The target is a VRR-NUC domain-containing protein.

Target sequence: MTPEAKVKRKITAKLKEMGAYYFYPMTGGYGRSGVPDIIGCYKSRFFGIEVKAGKNKPTALQMKNLREIEEQGGLALVVNEDNVSHIEEFLR

Starting nanobody, numbered sequentially along the chain: QVQLVESGGGLVQAGGSLRLSCAASGRTSRIRFMAWFRQAPGKEREFVAAVYWSGITDYADSVKGRFTISRDNAKNTVFLQMNSLKPEDTAVYYCAARNIVGSPSDEDYYDYWGQGTQVTVSS

Computed backbone of the complex, before any changes:
Amino acid sequence: MTPEAKVKRKITAKLKEMGAYYFYPMTGGYGRSGVPDIIGCYKSRFFGIEVKAGKNKPTALQMKNLREIEEQGGLALVVNEDNVSHIEEFLR
Amino acid sequence: QVQLVESGGGLVQAGGSLRLSCAASGRTSRIRFMAWFRQAPGKEREFVAAVYWSGITDYADSVKGRFTISRDNAKNTVFLQMNSLKPEDTAVYYCAARNIVGSPSDEDYYDYWGQGTQVTVSS
Repeated sequence: MTPEAKVKRKITAKLKEMGAYYFYPMTGGYGRSGVPDIIGCYKSRFFGIEVKAGKNKPTALQMKNLREIEEQGGLALVVNEDNVSHIEEFLR
Repeated sequence: QVQLVESGGGLVQAGGSLRLSCAASGRTSRIRFMAWFRQAPGKEREFVAAVYWSGITDYADSVKGRFTISRDNAKNTVFLQMNSLKPEDTAVYYCAARNIVGSPSDEDYYDYWGQGTQVTVSS
């Protein structure tokens, strides 16, 4: 299991425990490039989570998508090993 | 728009203390956390400390145990209590704020920056 997959597993375990609605966007060659790894809704708020491992950063396109979510009043998160434990507080 | 104004900088002897303040005004309701960065002459700007909206804090290793970041209950003001100051702490200290949650040390993602306040630690 890759480091990023381990982080993603921790995120989704917490989202499930919280009762959040979430899914993994799949484009199939259609739709937007650089969308967050996890999209969902928690207590009437749309969220997008970009999952990273270690020192990896979002690409410019991934950041553009996160900023567009935030500009519309959604919650935009970049989550790695260092902050995954706080995800419920981030979404609250 | 958010405006950030730092205050509390100055000259202090080594071993001394200073408390920096950062007041945020404007559309502050979407800020997710605030941070302090610093830049010494001839060096790259570096992360110092961050506080999340919830009160969670993060610190650079070089300041752990000496600096404390906090946020007042009324919100919109963040403090940096700097104790046991060393000449190496001499820098311009910048307040920054961001709406996107992420690694606190990644300065590229901070949406708003203050003008900076000078801290000088004499030996």

All structures and binding changes here are computed predictions for each variant, not measurements.

## Trial 1

The binder's Gly102 grazes target Val78 and Asn83, while its Tyr109 lies against Pro58 and Met63 and hydrogen-bonds to Pro58 and Arg67. What do p.Gly102Ala and p.Tyr109Phe do to complex formation?

They are predicted to leave it essentially unaffected and are not kept. Ala102 stays peripheral, and Phe109 retains the packing without the hydrogen bonds, suggesting that the tyrosine hydroxyl is dispensable.

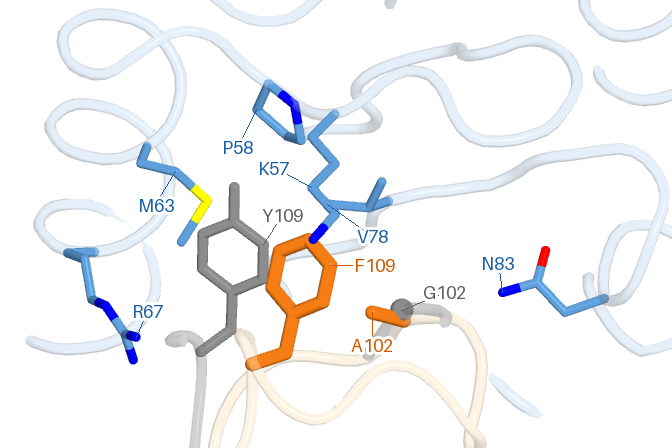
p.Gly102Ala and p.Tyr109Phe (old side chains gray, new orange) with target Pro58, Met63 and Val78 (blue). The close-ups each come from a single predicted structure, whose polar contacts are dashed; some don't hold up in repeat predictions, and the text doesn't count them.

## Trial 2

How does p.Gly102Ala alone, where the binder skims target Val78 and Asn83, alter recognition?

Predicted recognition is about the same, so glycine stays. The added methyl rests against Val78, but binder Arg30 and Tyr109 lose hydrogen bonds to the target backbone, perhaps offsetting the gain.

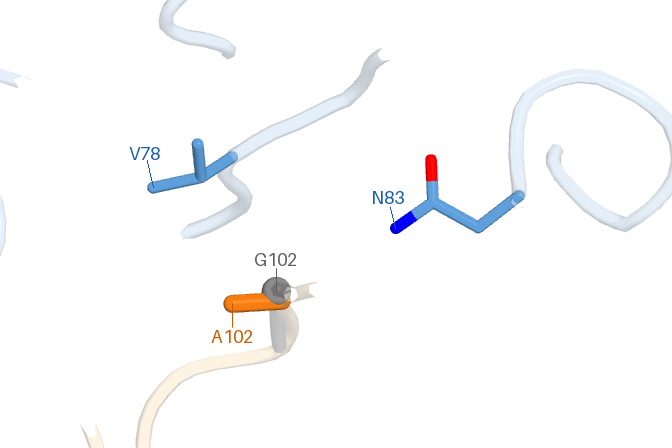
p.Gly102Ala with target Val78 and Asn83.

## Trial 3

Binder Ile100 nestles against target Leu66, Arg67 and Ala76. Its neighbour Val101 makes backbone hydrogen bonds with target Ala76 and Val78 and touches Leu77 and Phe90. Are p.Ile100Asp and p.Val101Ile bad news for binding?

Yes, predicted binding is far worse, and both are dropped. The binder cannot be placed reliably. Burying a charge at a largely nonpolar site is a plausible cause, though neither substitution is isolated.

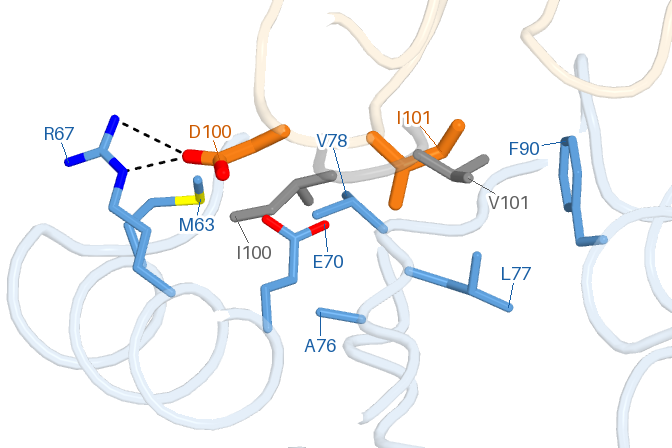
p.Ile100Asp and p.Val101Ile with target Arg67, Ala76, Leu77 and Phe90.

## Trial 4

Binder Gly102 lies at the fringe of target Val78 and Asn83, and binder Asp106 forms a salt bridge with Lys57. True or false: with p.Gly102Lys and p.Asp106Asn, binding falls below that of the best design so far?

True, it is predicted to be much weaker, and the pair is discarded. No dependable binding geometry emerges. Adding a positive charge and removing a negative one near target Lys57 may be responsible, as may lysine's bulk.

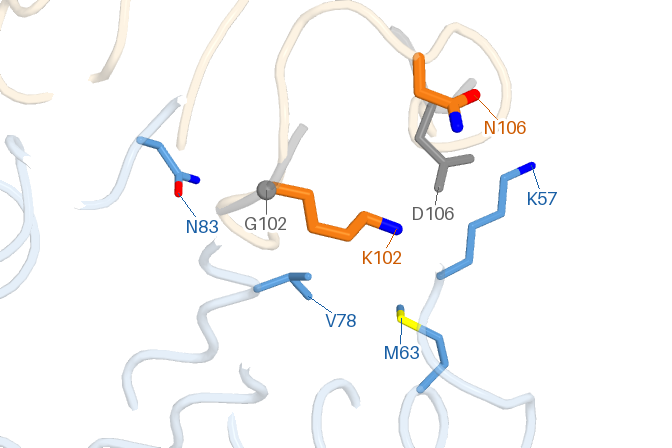
p.Gly102Lys and p.Asp106Asn with target Lys57, Val78 and Asn83.

## Trial 5

Binder Ile100 contacts target Leu66, Arg67 and Ala76, while binder Ser103 only brushes Asn83. Does the nanobody attach better after p.Ile100Gln and p.Ser103Asn?

No, it is predicted to attach far less well, and neither is kept. Its placement is again uncertain. Glutamine is neutral, so if position 100 is responsible, losing the branched hydrophobic side chain is costly even without adding charge.

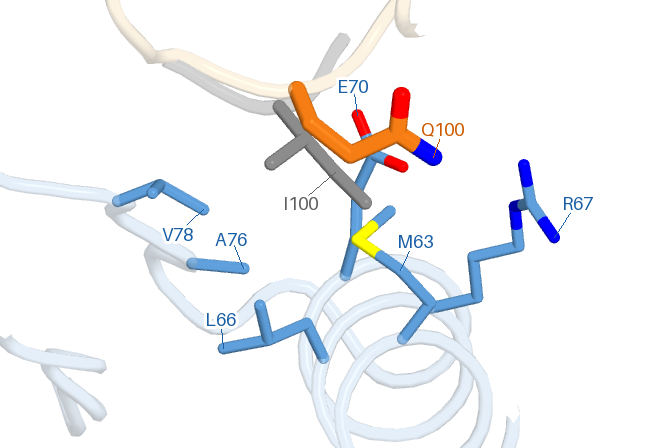
p.Ile100Gln with target Leu66, Arg67 and Ala76.

## Trial 6

Binder Val101 pairs with the target strand from Ala76 to Val78 and touches Phe90, while Gly102 beside it hardly reaches Val78. What happens to complex formation with p.Val101Ile and p.Gly102Ile?

It is predicted to be disfavoured, so both are dropped. Ile101 preserves valine's contacts and Ile102 meets target Pro58 and Val78, but nearby packing between binder Asp106 and target Lys57 is lost. The extra bulk may displace the CDR3 loop.

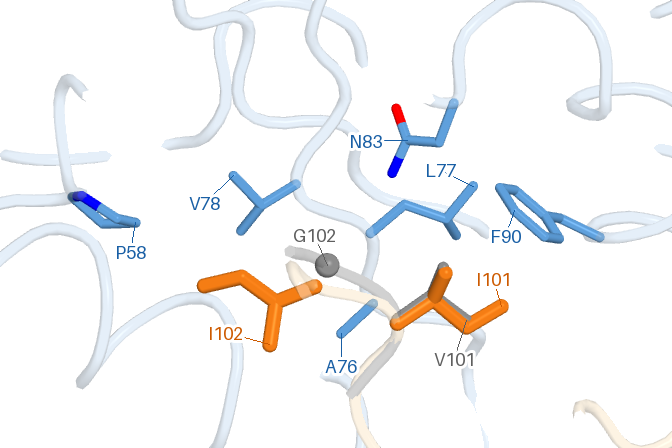
p.Val101Ile and p.Gly102Ile with target Pro58, Leu77, Val78 and Phe90.

## Trial 7

Binder Val101 leans on target Leu77 and Phe90, and binder Asp106 pairs with Lys57. How do p.Val101Ala and p.Asp106Ala alter recognition?

Predicted recognition worsens, and neither is retained. Ala101 keeps the strand pairing and the same neighbours, but Ala106 has no lasting target contact. The missing salt bridge, the smaller hydrophobic surface at 101, or both could explain the loss.

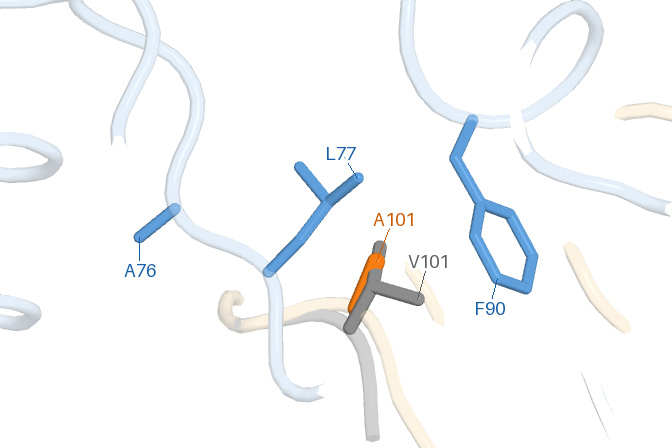
p.Val101Ala with target Ala76, Leu77 and Phe90.

## Trial 8

Binder Asp111 forms a salt bridge with target Arg67. Is p.Asp111Asn bad news for binding?

Yes, binding is predicted to weaken, so aspartate stays. Asn111 makes only glancing contact with Arg67. Since the two side chains are similar in size, the negative charge is probably what matters.

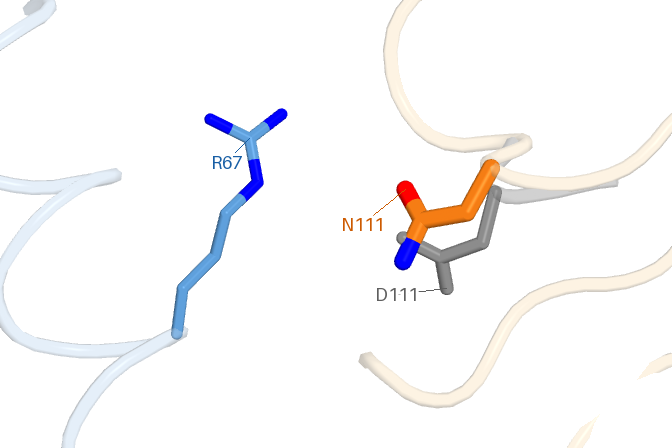
p.Asp111Asn with target Arg67.

## Trial 9

In the binder's CDR2, Tyr52 rests against target Phe90. True or false: with p.Tyr52His, the nanobody binds less well than the best design so far?

False, it is predicted to bind better, and the substitution is carried forward. His52 still meets Phe90, and binder Phe33 now joins it. The smaller ring may give Phe90 room to settle against both.

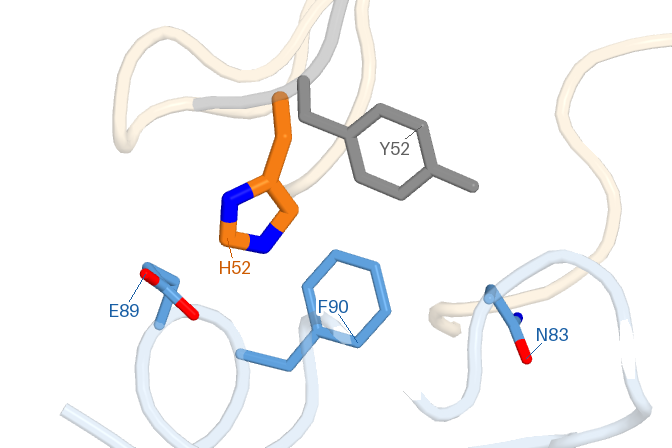
p.Tyr52His with target Asn83, Glu89 and Phe90.

## Trial 10

Binder Ile56 now lies across target His86, Glu89 and Phe90. Does the nanobody attach better after p.Ile56Arg?

No, predicted attachment is poorer, and isoleucine stays. Arg56 hydrogen-bonds to His86 but gives up Glu89 and Phe90, and binder Phe33 also loses Phe90. New polar contacts apparently do not replace the packing along this helix.

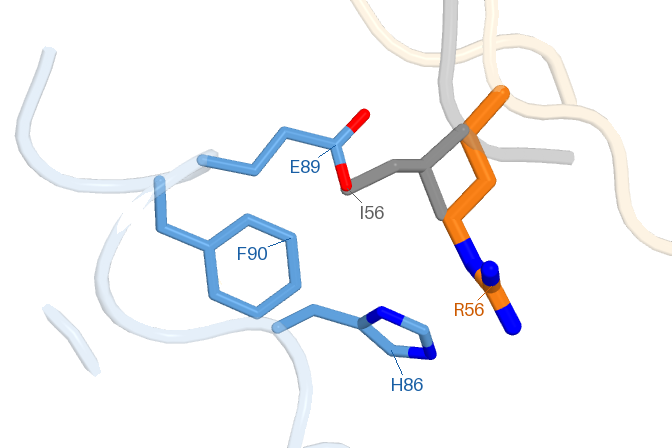
p.Ile56Arg with target His86, Glu89 and Phe90.

## Trial 11

Binder Arg30 forms a salt bridge with target Glu70, and binder Ile100 sits among Leu66, Arg67 and Ala76. What do p.Arg30Lys and p.Ile100Arg do to complex formation?

It is predicted to be strongly disfavoured, and both are discarded. The complex has no trustworthy arrangement. Lysine preserves the charge at 30, so suspicion falls on position 100, although it has not been changed alone.

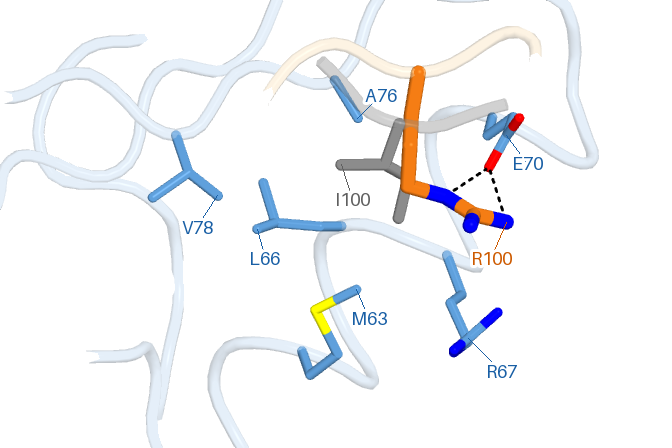
p.Ile100Arg with target Leu66, Arg67, Glu70 and Ala76.

## Trial 12

Binder Ser54 just reaches target Glu89. How does p.Ser54Ile alter recognition?

Modelled recognition worsens, so serine remains. Ile54 presses against Glu89 and Phe90, but binder Phe33 loses Phe90 and binder Ile56 loses Glu89. The larger side chain seems to compete with its neighbours for the same surface.

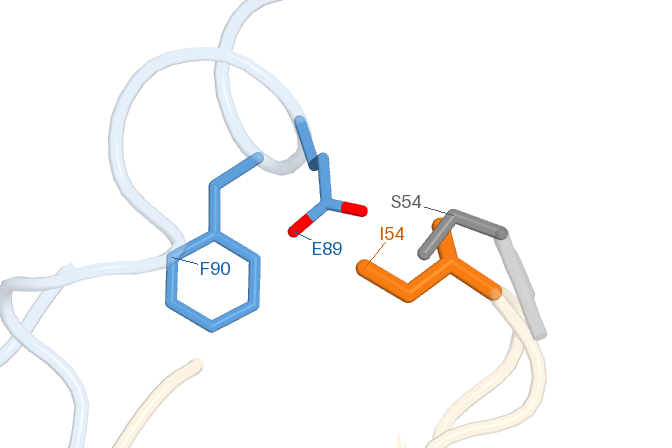
p.Ser54Ile with target Glu89 and Phe90.

## Trial 13

In the best design so far, Trp53 brushes target Arg92 and Asp108 forms a salt bridge with target Lys57. Are p.Trp53Arg and p.Asp108Pro bad news for binding?

No, they are predicted to be good news, and both are kept. Arg53 has no consistent partner here, and Pro108 only grazes target Arg67, so the contacts do not explain the gain. Proline might stiffen CDR3, but neither substitution can be credited alone.

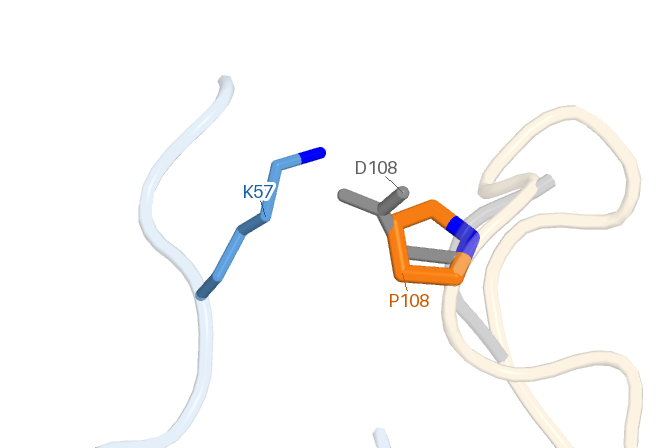
p.Asp108Pro with target Lys57.

## Trial 14

In the binder's CDR1, Arg32 skims target Leu75 and Phe33 contacts target Phe90. True or false: with p.Arg32Gln and p.Phe33Tyr, binding falls below that of the best design so far?

False, predicted binding improves, and both are carried forward. Gln32 still skims Leu75, Tyr33 touches Phe90 only lightly, and binder Ser103 gains a hydrogen bond to target Asn80. Arg32 lay near target Arg45 in the starting design, so reduced repulsion may contribute, though the two effects are not separated.

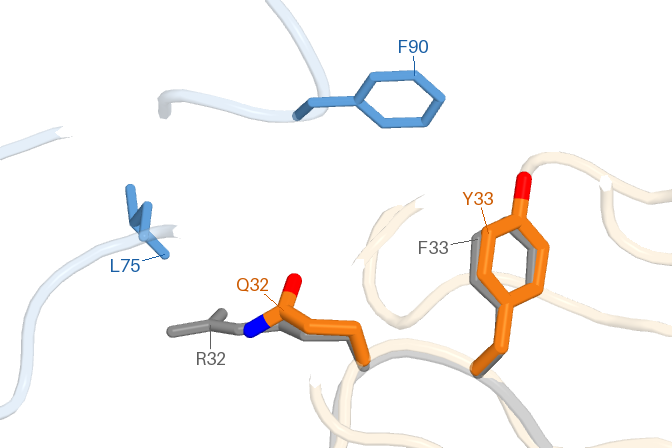
p.Arg32Gln and p.Phe33Tyr with target Leu75 and Phe90.

## Trial 15

Binder Ile56 covers target His86 and Glu89, while binder Tyr109 now lies against Lys57 and Met63. Does the nanobody attach better after p.Ile56Ala and p.Tyr109Met?

No, it is expected to attach less well, and both are dropped. Ala56 scarcely reaches Glu89, and Met109 retains only Met63. Reduced packing at either site could account for this.

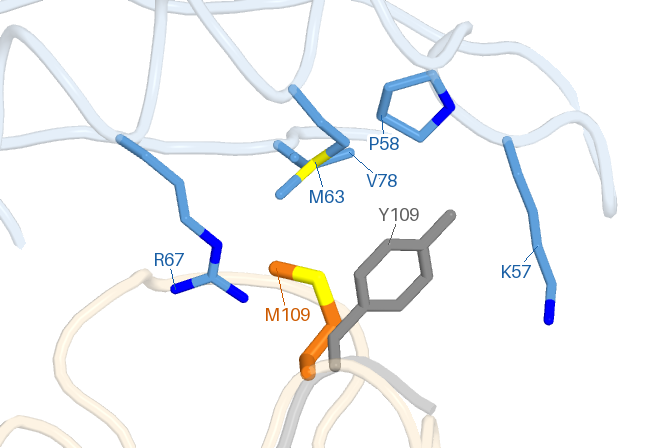
p.Tyr109Met with target Lys57, Pro58 and Met63.

## Trial 16

Binder Asn99 touches and hydrogen-bonds to target Glu70. What does p.Asn99Val do to complex formation?

It is predicted to make little difference, and asparagine stays. Val99 keeps the contact without the hydrogen bond, suggesting that this bond adds little net stability.

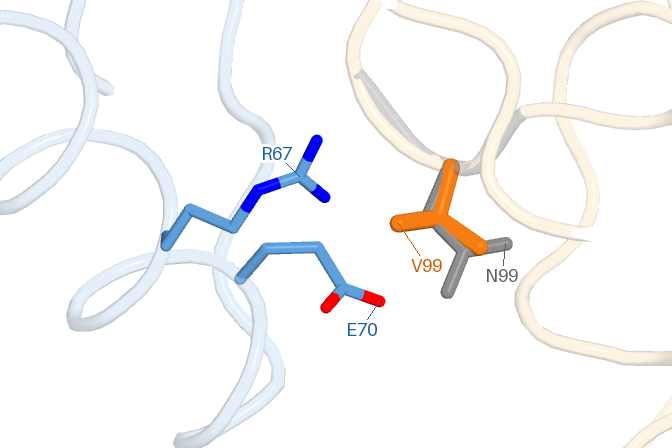
p.Asn99Val with target Arg67 and Glu70.

## Trial 17

Binder Arg30 lies along target Glu70 and hydrogen-bonds to its backbone. How does p.Arg30Ser alter recognition?

Predicted recognition is essentially unchanged, and the substitution is not adopted. Ser30 hardly meets Glu70, but binder Arg27 forms a salt bridge with it and may compensate.

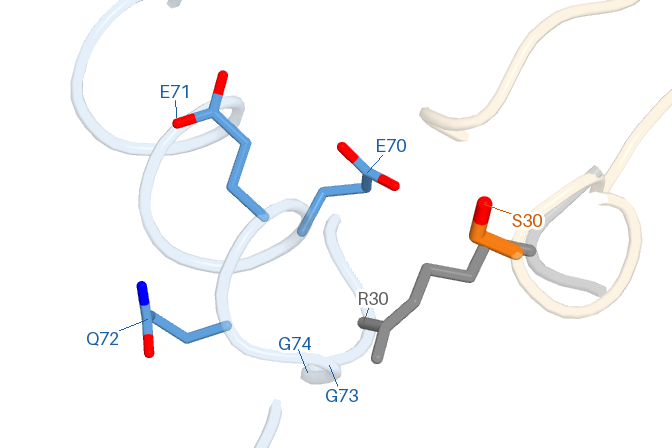
p.Arg30Ser with target Glu70 and Glu71.

## What the target wants

The best design overall carries p.Arg32Gln, p.Phe33Tyr, p.Tyr52His, p.Trp53Arg and p.Asp108Pro, and is predicted to bind far better than the starting nanobody.

Final sequence: QVQLVESGGGLVQAGGSLRLSCAASGRTSRIQYMAWFRQAPGKEREFVAAVHRSGITDYADSVKGRFTISRDNAKNTVFLQMNSLKPEDTAVYYCAARNIVGSPSDEPYYDYWGQGTQVTVSS

Its interface is modelled with confidence. In this structure, binder Arg53 hydrogen-bonds to the backbone of target Phe90 and Arg92, despite lying near the target's like-charged Arg45.

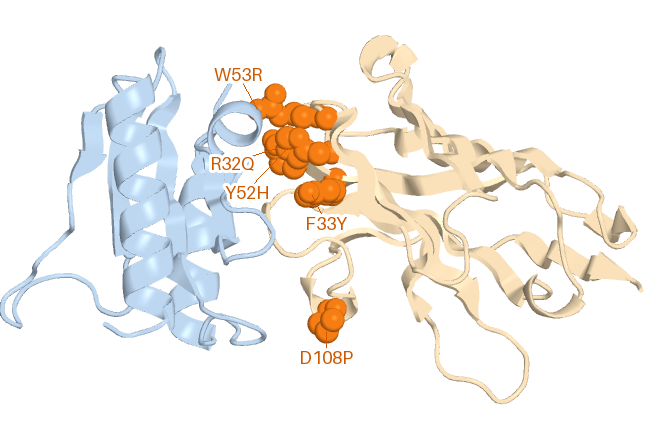
The final complex, with the target pale blue, the binder pale orange and the substituted side chains as orange spheres.

The predictions favour a CDR3 with hydrophobic Ile100 against target Leu66 and Ala76, Val101 paired with the target strand, and glycine or alanine at 102. Around this core they favour a negative charge at 111 facing target Arg67, probably another at 106 facing Lys57, and probably an aromatic ring at 109 against Met63.

Along the target helix bearing His86 and Phe90, they favour binder His52, a small Ser54 and a hydrophobic Ile56. Gln32 with Tyr33, and Arg53 with Pro108, are supported only as pairs. Binder positions 30 and 99 appear more tolerant.

The predictions argue against polar or charged residues at 100 and bulk at 102, both seen only in paired substitutions. They also disfavour neutralising Asp111, crowding position 54, or trading the packing of Ile56 for an arginine's hydrogen bond.